Designing a nanobody against a Shewanella DUF6957 protein

The surface this nanobody covers on its target, a DUF6957 domain-containing protein from Shewanella, runs along an N-terminal helix and the following loop, across nearby strands and loops, to the C-terminus. It mixes nonpolar side chains with acidic ones. All structures and binding outcomes here are computed, not measured.

Target: MTEKLAQQAEITAELFSLEGIPTAYGCRMDDIEQMKLHCKSIQPFKAWCVVSEWIIWIIDVPQGTPGTHPIKELVLANHIIEDGQGRFPSGGWVRTTMVIHTHHNCIFETNNTFYILVGSGNSKRLSLNEFGQKIKLFSQIY

Starting nanobody: EVQLVESGGGVVQPGGSLRLSCVASRITYSLRFTAWYRQTPGNQRDWLATIIGGGRTLYADSVKGRFTVSRDNAKNTVYLQMNSLRPEDTALYYCRDFSYSYWGQGTLVTVSS

The predicted pose of the binder on its target:
């Protein structure tokens, strides 16, 4: 039982790590209100969520079908600053669904949400197998 | 670079209490995902307790009920409250940040009769 809980601590460190390669993405705190206006101009009814302390997971999907998008991305943020629809409490964390568009170097759009990434952050490449293992570990622990 | 700094260690009698503190060297570095470990000579570091975003805590069986991890967000400080201390709790105590895997240099706790 102690070994299982100790393993959980190491898995937690791996899953919430922000280590990676620096990106050029992100906005300043002073830009947040302008970025909210940009989100509304793109799609006025889509939810938005302001986050910091984030990393972009870049998932290498084997090339198979012509015309597909072989690279998939998602954002893991260790800090939610503000969720516009109140779905997530401030001070929590979020793992997004797949990113479909980016705007203004800091707005990462999923099917349901615009994520406004504040500050600097890293990216990390994962194989499809690594990603599948991390999702399995998330579901087993959290 | 960021360094974590533990403090609050010392010498205490069995049954006593100590509170350890962990701070980051940079005021802007948030300690949201932090764990406490301890180490005795010749052994690997043993995990004791974790606090994650949202305040959820986890404890090793050896310290559950005796140790409490907490966070004061206003002070950006993580604590380990240690009660009912035993001689086998004598160790060097470390905090670890999970975001970038920073460690402190440790603070020594000695429980002696």
């Amino acid at each position: 039982m102690t070994e299982k809980l100790a393993q959980q601590a190491e898995i937690t460190a791996e899953l919430f790590s922000l280590e990676g390669i620096p990106t050029a993405y992100g906005c300043r705190m002073d830009d947040i209100e302008q970025m909210k206006l940009h989100c509304k101009s793109i799609q006025p009814f889509k939810a938005w969520c302001v986050v910091s302390e984030w990393i972009i997971w870049i998932i290498d999907v084997p090339q198979g079908t012509p015309g597909t998008h072989p690279i998939k991305e998602l954002v893991l943020a260790n800090h939610i600053i503000e969720d516009g629809q109140g779905r997530f409490p401030s001070g929590g964390w979020v793992r997004t669904t797949m990113v479909i568009h980016t705007h203004h170097n800091c707005i990462f759009e999923t099917n349901n949400t615009f994520y406004i990434l504040v500050g600097s952050g890293n990216s990390k490449r994962l194989s499809l197998n690594e990603f599948g293992q991390k999702i399995k570990l998330f579901s087993q622990i959290y | 670079e960021v360094q974590l700094v533990e403090s609050g260690g010392g010498v205490v009698q069995p049954g006593g209490s100590l509170r350890l503190s962990c701070v980051a060297s940079r005021i802007t570095y948030s300690l949201r995902f932090t764990a406490w470990y301890r180490q005795t000579p010749g052994n690997q570091r043993d995990w004791l307790a974790t606090i994650i975003g949202g305040g959820r805590t986890l404890y090793a069986d050896s310290v559950k009920g005796r140790f409490t991890v907490s966070r004061d967000n206003a002070k950006n400080t993580v604590y380990l409250q240690m009660n009912s201390l035993r001689p086998e709790d004598t160790a060097l105590y470390y905090c670890r940040d999970f975001s970038y895997s920073y460690w402190g240099q440790g603070t020594l706790v000695t429980v002696s009769s």

Numbering is sequential along each chain, not by an antibody scheme. Every swap is in the binder, and each mutant is made from and compared with the template, the best design so far.

Q: Is a mutant with Phe33 to Tyr, Tyr59 to Pro and Ser99 to Glu predicted to gain or lose affinity?

A: Predicted to lose a great deal. In the template, Phe33 in CDR1 rests against target Phe16, Asn78 and Trp93, Ser99 in CDR3 hydrogen-bonds to target Asn78 and the Leu18 backbone, and Tyr59 in CDR2 grazes target Leu5. The mutant cannot be placed reliably, and no single swap can be blamed.

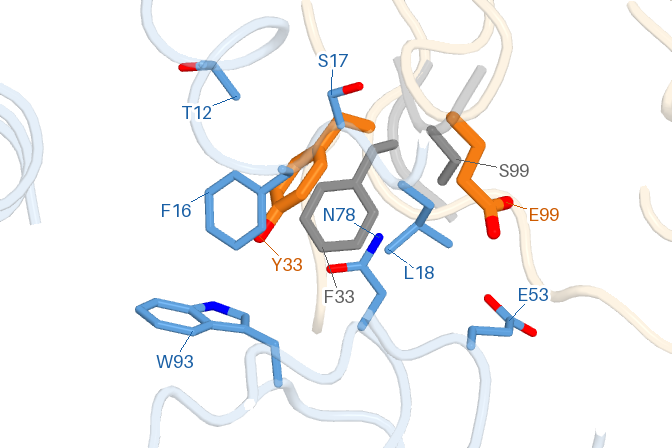
Phe33 to Tyr and Ser99 to Glu, overlaid on the template's pose, with old side chains gray, new ones orange, and target residues including Phe16, Leu18 and Asn78 blue. The close-ups each come from a single predicted structure, whose polar contacts are dashed; only those that persist from model to model count as bonds in the text.

Q: Is the binder improved by Ile52 to Glu and Gly54 to Ile, both in CDR2?

A: It appears so in the prediction. Glu52 keeps the packing against target Tyr142 and adds a hydrogen bond, while Ile54 reaches target Gly91, which glycine only brushed. Contacts also appear with target Thr2, Ala9 and Thr12. Either swap may be responsible, and both enter the template.

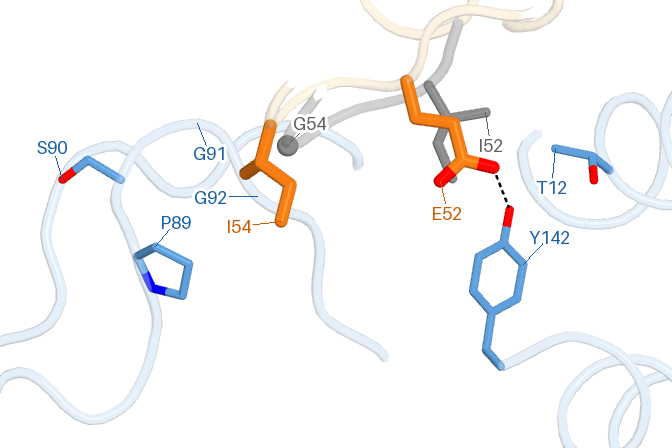
Ile52 to Glu and Gly54 to Ile, with target Gly91 and Tyr142.

Q: Is complex formation favoured or disfavoured by Phe33 to Pro?

A: Strongly disfavoured in the model. Proline still meets target Thr12 and Phe16 but loses Asn78 and Trp93, probably for lack of reach. The binder's neighbouring Arg32 also lets go of target His79.

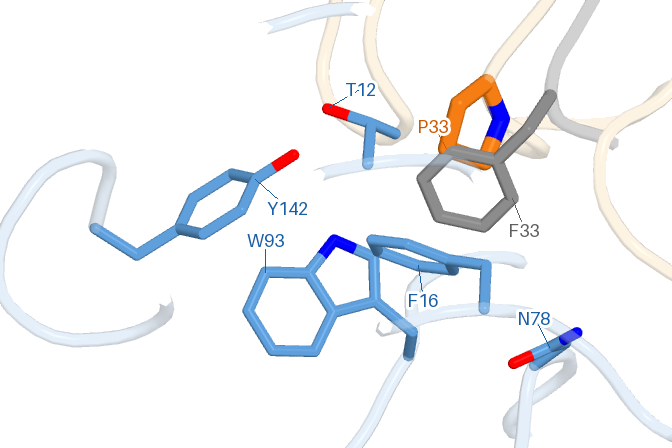
Phe33 to Pro, with target Phe16, Asn78 and Trp93.

Q: Would Ser30 to Asp, Phe33 to Pro and Phe98 to Ile strengthen the grip?

A: No, the predicted grip is far weaker, with no dependable pose. Ser30 in CDR1 sits near target Glu53, which might repel aspartate. The mutant also gives up the rings of Phe33 and of Phe98, the CDR3 residue covering target Ala9, Thr12 and Ala13.

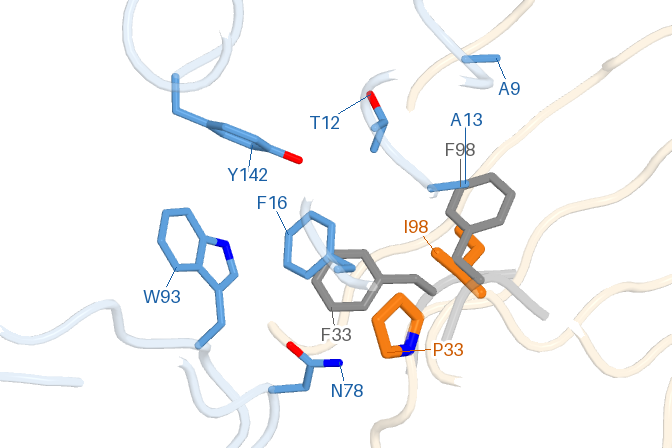
Phe98 to Ile and Phe33 to Pro, with target Thr12, Ala13 and Phe16.

Q: What is the expected effect of Arg96 to Lys with Phe98 to Tyr?

A: Expected to diminish binding greatly. Arg96 in CDR3 forms a salt bridge with target Glu10, which the shorter lysine hardly reaches despite its equal charge. Tyr98 keeps target Thr12 and Ala13 but loses the packing against Ala9.

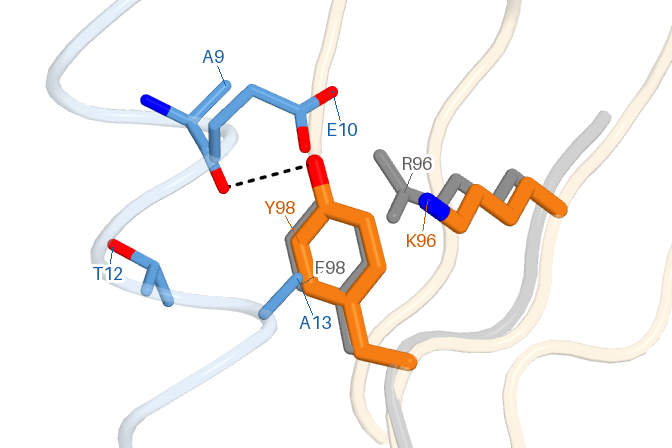
Phe98 to Tyr and Arg96 to Lys, with target Ala9, Glu10 and Ala13.

Q: Is a mutant with Gly53 to Arg and Phe98 to Tyr predicted to gain or lose affinity?

A: Predicted to lose it sharply. Gly53 in CDR2 skims target Gly91, where arginine may lack room, and tyrosine brings a hydroxyl to the target helix. Without a trustworthy pose, the cause stays uncertain.

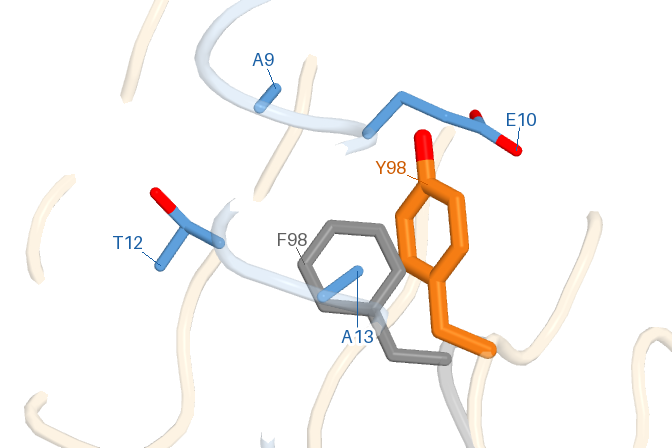
Phe98 to Tyr, with target Ala9, Glu10, Thr12 and Ala13.

Q: Does Ser101 to Asn, in CDR3, improve the binder?

A: The model suggests so. Both polar side chains only graze target Glu19, so the contacts do not explain the gain. Asn101 joins the template.

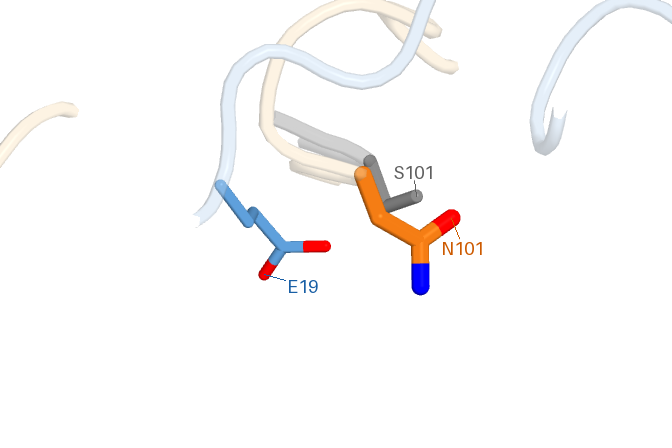
Ser101 to Asn, with target Glu19.

Q: Do Arg32 to Asp and Arg96 to Asn favour or disfavour the complex?

A: They are predicted to disfavour it heavily, and no clear pose emerges. In the template, Arg32 in CDR1 pairs with target Glu53, and Arg96 with target Glu10. Neither replacement can form such a salt bridge, and aspartate may add repulsion.

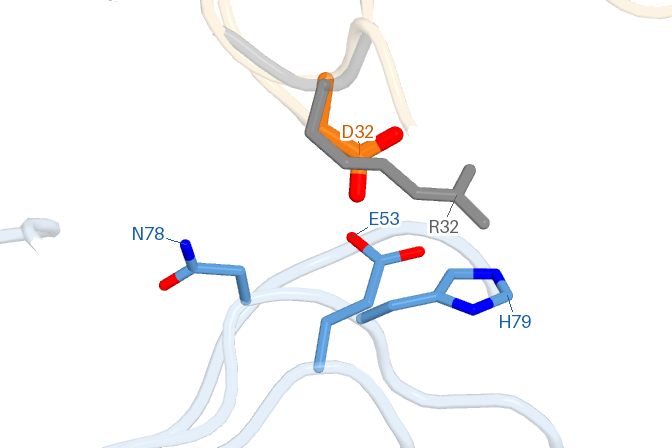
Arg32 to Asp, overlaid on the template's pose, with target Glu53 and His79.

Q: Would Phe98 to Tyr alone tighten the grip?

A: No, it weakens the modelled grip. Tyrosine stays against target Thr12 and Ala13 but trades packing against Ala9 for a hydrogen bond to its backbone. Binder Asp61 also loses its hydrogen bond to target Thr2. The new bond may not repay the cost of taking a hydroxyl out of water.

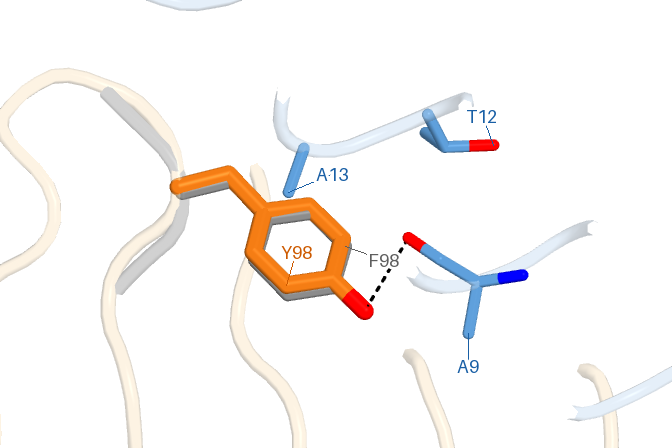
Phe98 to Tyr, with target Ala9, Thr12 and Ala13.

Q: What should be expected from Arg32 to Ile, Phe33 to Tyr and Ile54 to Leu?

A: Much weaker binding is expected. Ile32 touches target Glu53 and His79 without arginine's salt bridge or hydrogen bond, and Tyr33 keeps only target Phe16. Leu54 sits closer against target Pro89, Gly91 and Gly92, which evidently does not compensate.

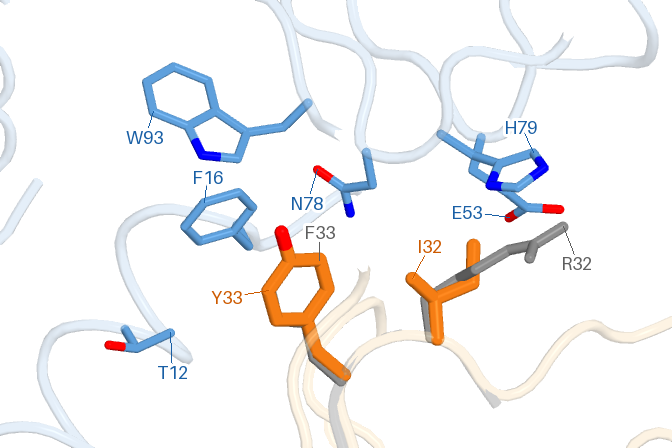
Phe33 to Tyr and Arg32 to Ile, with target Phe16, Glu53 and His79.

Q: Is the Arg32 to Gln mutant expected to gain or lose affinity?

A: Likely neither; predicted affinity roughly holds. Glutamine loses the salt bridge to target Glu53 and the hydrogen bond to His79, but lies against target Asn78 and His79, while binder Trp47 picks up target Thr2. That bridge therefore seems dispensable. The template keeps Arg32.

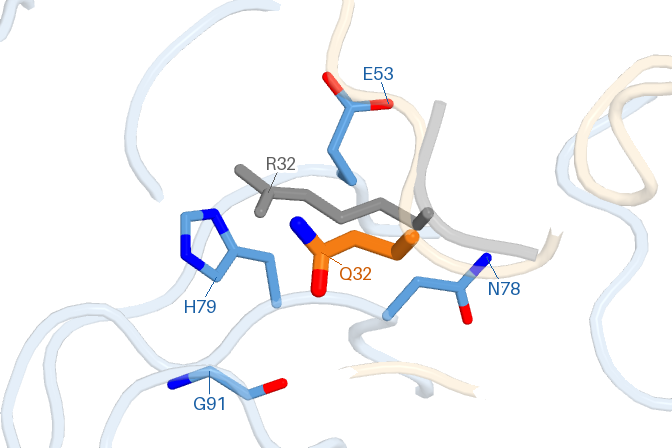
Arg32 to Gln, with target Glu53, Asn78 and His79.

Q: Is the binder improved by Arg32 to Leu, Arg56 to Ser and Ser99 to Ile?

A: It appears not; computed binding is far worse, and the placement is unreliable. Arg56 in CDR2 only skirts target Gln8, Ile141 and Tyr142. The other swaps put greasy side chains where the template hydrogen-bonds to target His79 and Asn78, a possible mismatch.

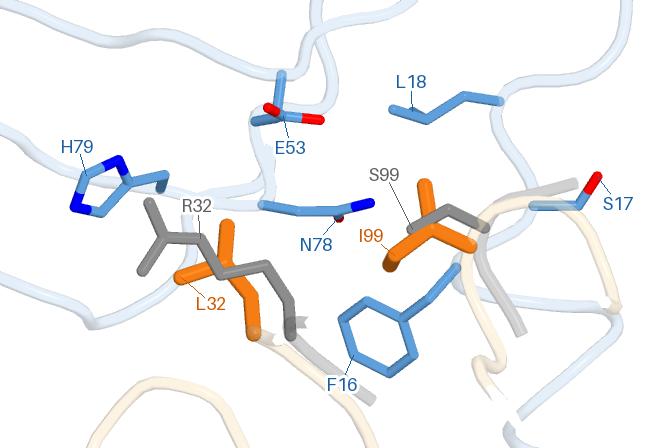
Ser99 to Ile and Arg32 to Leu, with target Leu18, Asn78 and His79.

Q: Is complex formation favoured or disfavoured by Ile54 to Gly, Leu58 to Val and Tyr59 to Thr?

A: Favoured in the prediction. These CDR2 positions make only glancing contact before and after: position 54 with target Gly91 and Gly92, position 59 with target Leu5, and position 58 shifting from target Gln8 to Leu5. Binder Phe98 even loses its packing against target Ala9, so the contacts leave the gain unexplained. All three swaps enter the template.

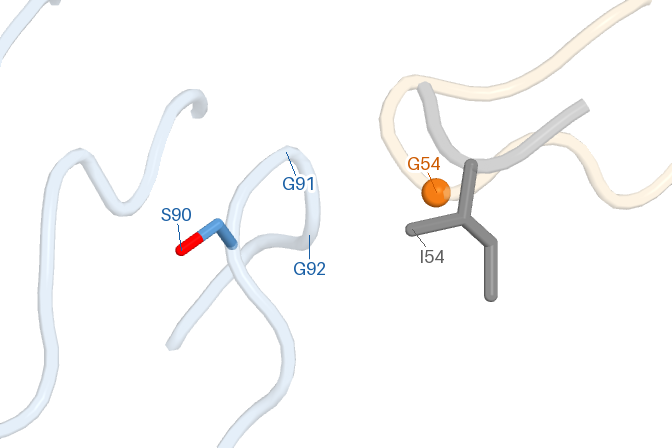
Ile54 to Gly, with target Ser90, Gly91 and Gly92.

Q: Would Phe33 to Pro, Gly54 to Ile and Phe98 to Tyr strengthen the hold?

A: No, the modelled hold is far weaker. Pro33 retains only target Phe16, whereas Tyr98 keeps target Thr12 and Ala13 and Ile54 stays peripheral. The loss fits the separate results for Pro33 and Tyr98.

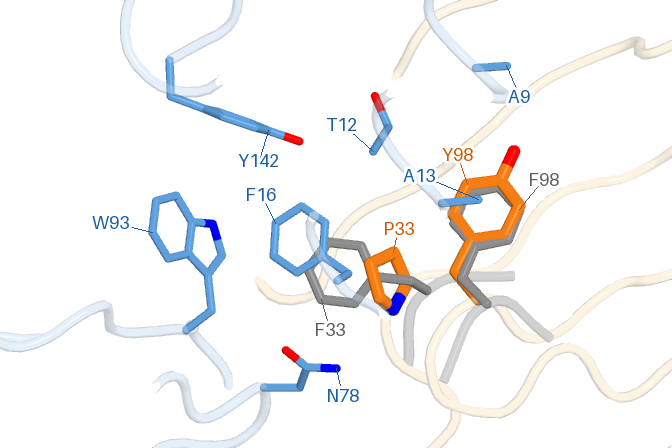
Phe98 to Tyr and Phe33 to Pro, with target Ala13, Phe16 and Trp93.

Q: What is the expected effect of Tyr100 to Val, in CDR3?

A: Expected to reduce binding greatly. Tyrosine lies against Leu18 and Glu19 in the target's loop, while valine scarcely meets Glu19. It is probably too small to cover this patch.

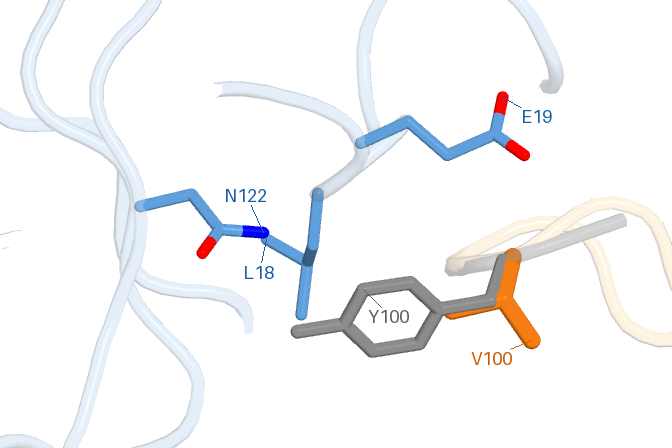
Tyr100 to Val, with target Leu18, Glu19 and Asn122.

Q: Is affinity predicted to rise or fall with Glu52 to Arg and Arg96 to Asn?

A: Predicted to fall steeply. Arg52 preserves the packing and hydrogen bond with target Tyr142. Target Glu10, however, loses both its salt bridge from position 96 and its hydrogen bond from binder Tyr37. That points to Asn96, though the charge reversal at position 52 may contribute.

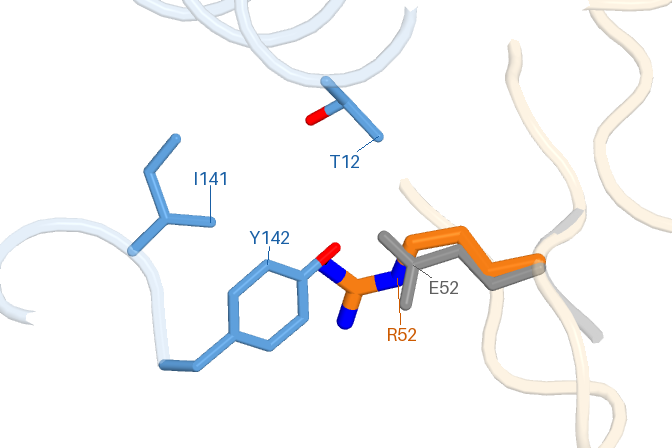
Glu52 to Arg, with target Thr12, Ile141 and Tyr142.

Q: Does Phe33 to Asn improve the binder?

A: It appears not; predicted binding worsens greatly. Asparagine keeps target Phe16 but loses Thr12, Asn78 and Trp93. A small polar side chain seems unable to fill this partly aromatic site.

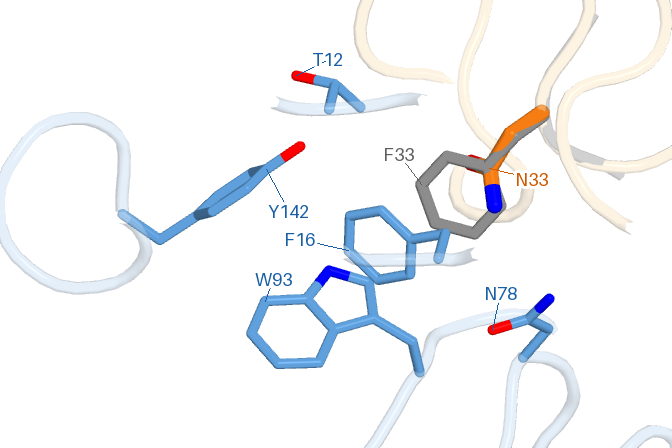
Phe33 to Asn, with target Phe16, Asn78 and Trp93.

The best design carries Ile52 to Glu, Leu58 to Val, Tyr59 to Thr and Ser101 to Asn, with glycine restored at position 54. It is predicted to be far better than the start, and its interface is modelled with confidence.

Final nanobody: EVQLVESGGGVVQPGGSLRLSCVASRITYSLRFTAWYRQTPGNQRDWLATIEGGGRTVTADSVKGRFTVSRDNAKNTVYLQMNSLRPEDTALYYCRDFSYNYWGQGTLVTVSS

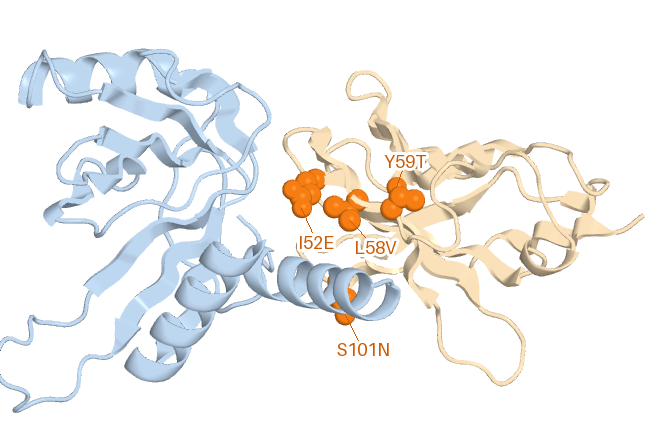
The whole final complex, with the target pale blue, the binder pale orange and side chains that differ from the start as orange spheres.

For this target, the predictions favour phenylalanine at binder position 33, against target Phe16 and Trp93, and at 98, on the target helix. They also favour a large ring such as Tyr100 over target Leu18 and Glu19, and Arg96 working with Tyr37 at target Glu10. Binder Trp47 on the helix and Ser99 beside target Leu18 and Asn78 also carry contacts, though neither is tested alone.

Long polar side chains seem to suit binder position 32, where glutamine does about as well as arginine, and position 52, facing target Tyr142. Gains also accompany swaps at the lightly touching edges of CDR2 and CDR3. The predictions argue against proline or asparagine at 33, tyrosine at 98 and valine at 100. From combined swaps only, they also discourage tyrosine at 33, replacing Arg96, and acidic or greasy side chains at 32 and 99.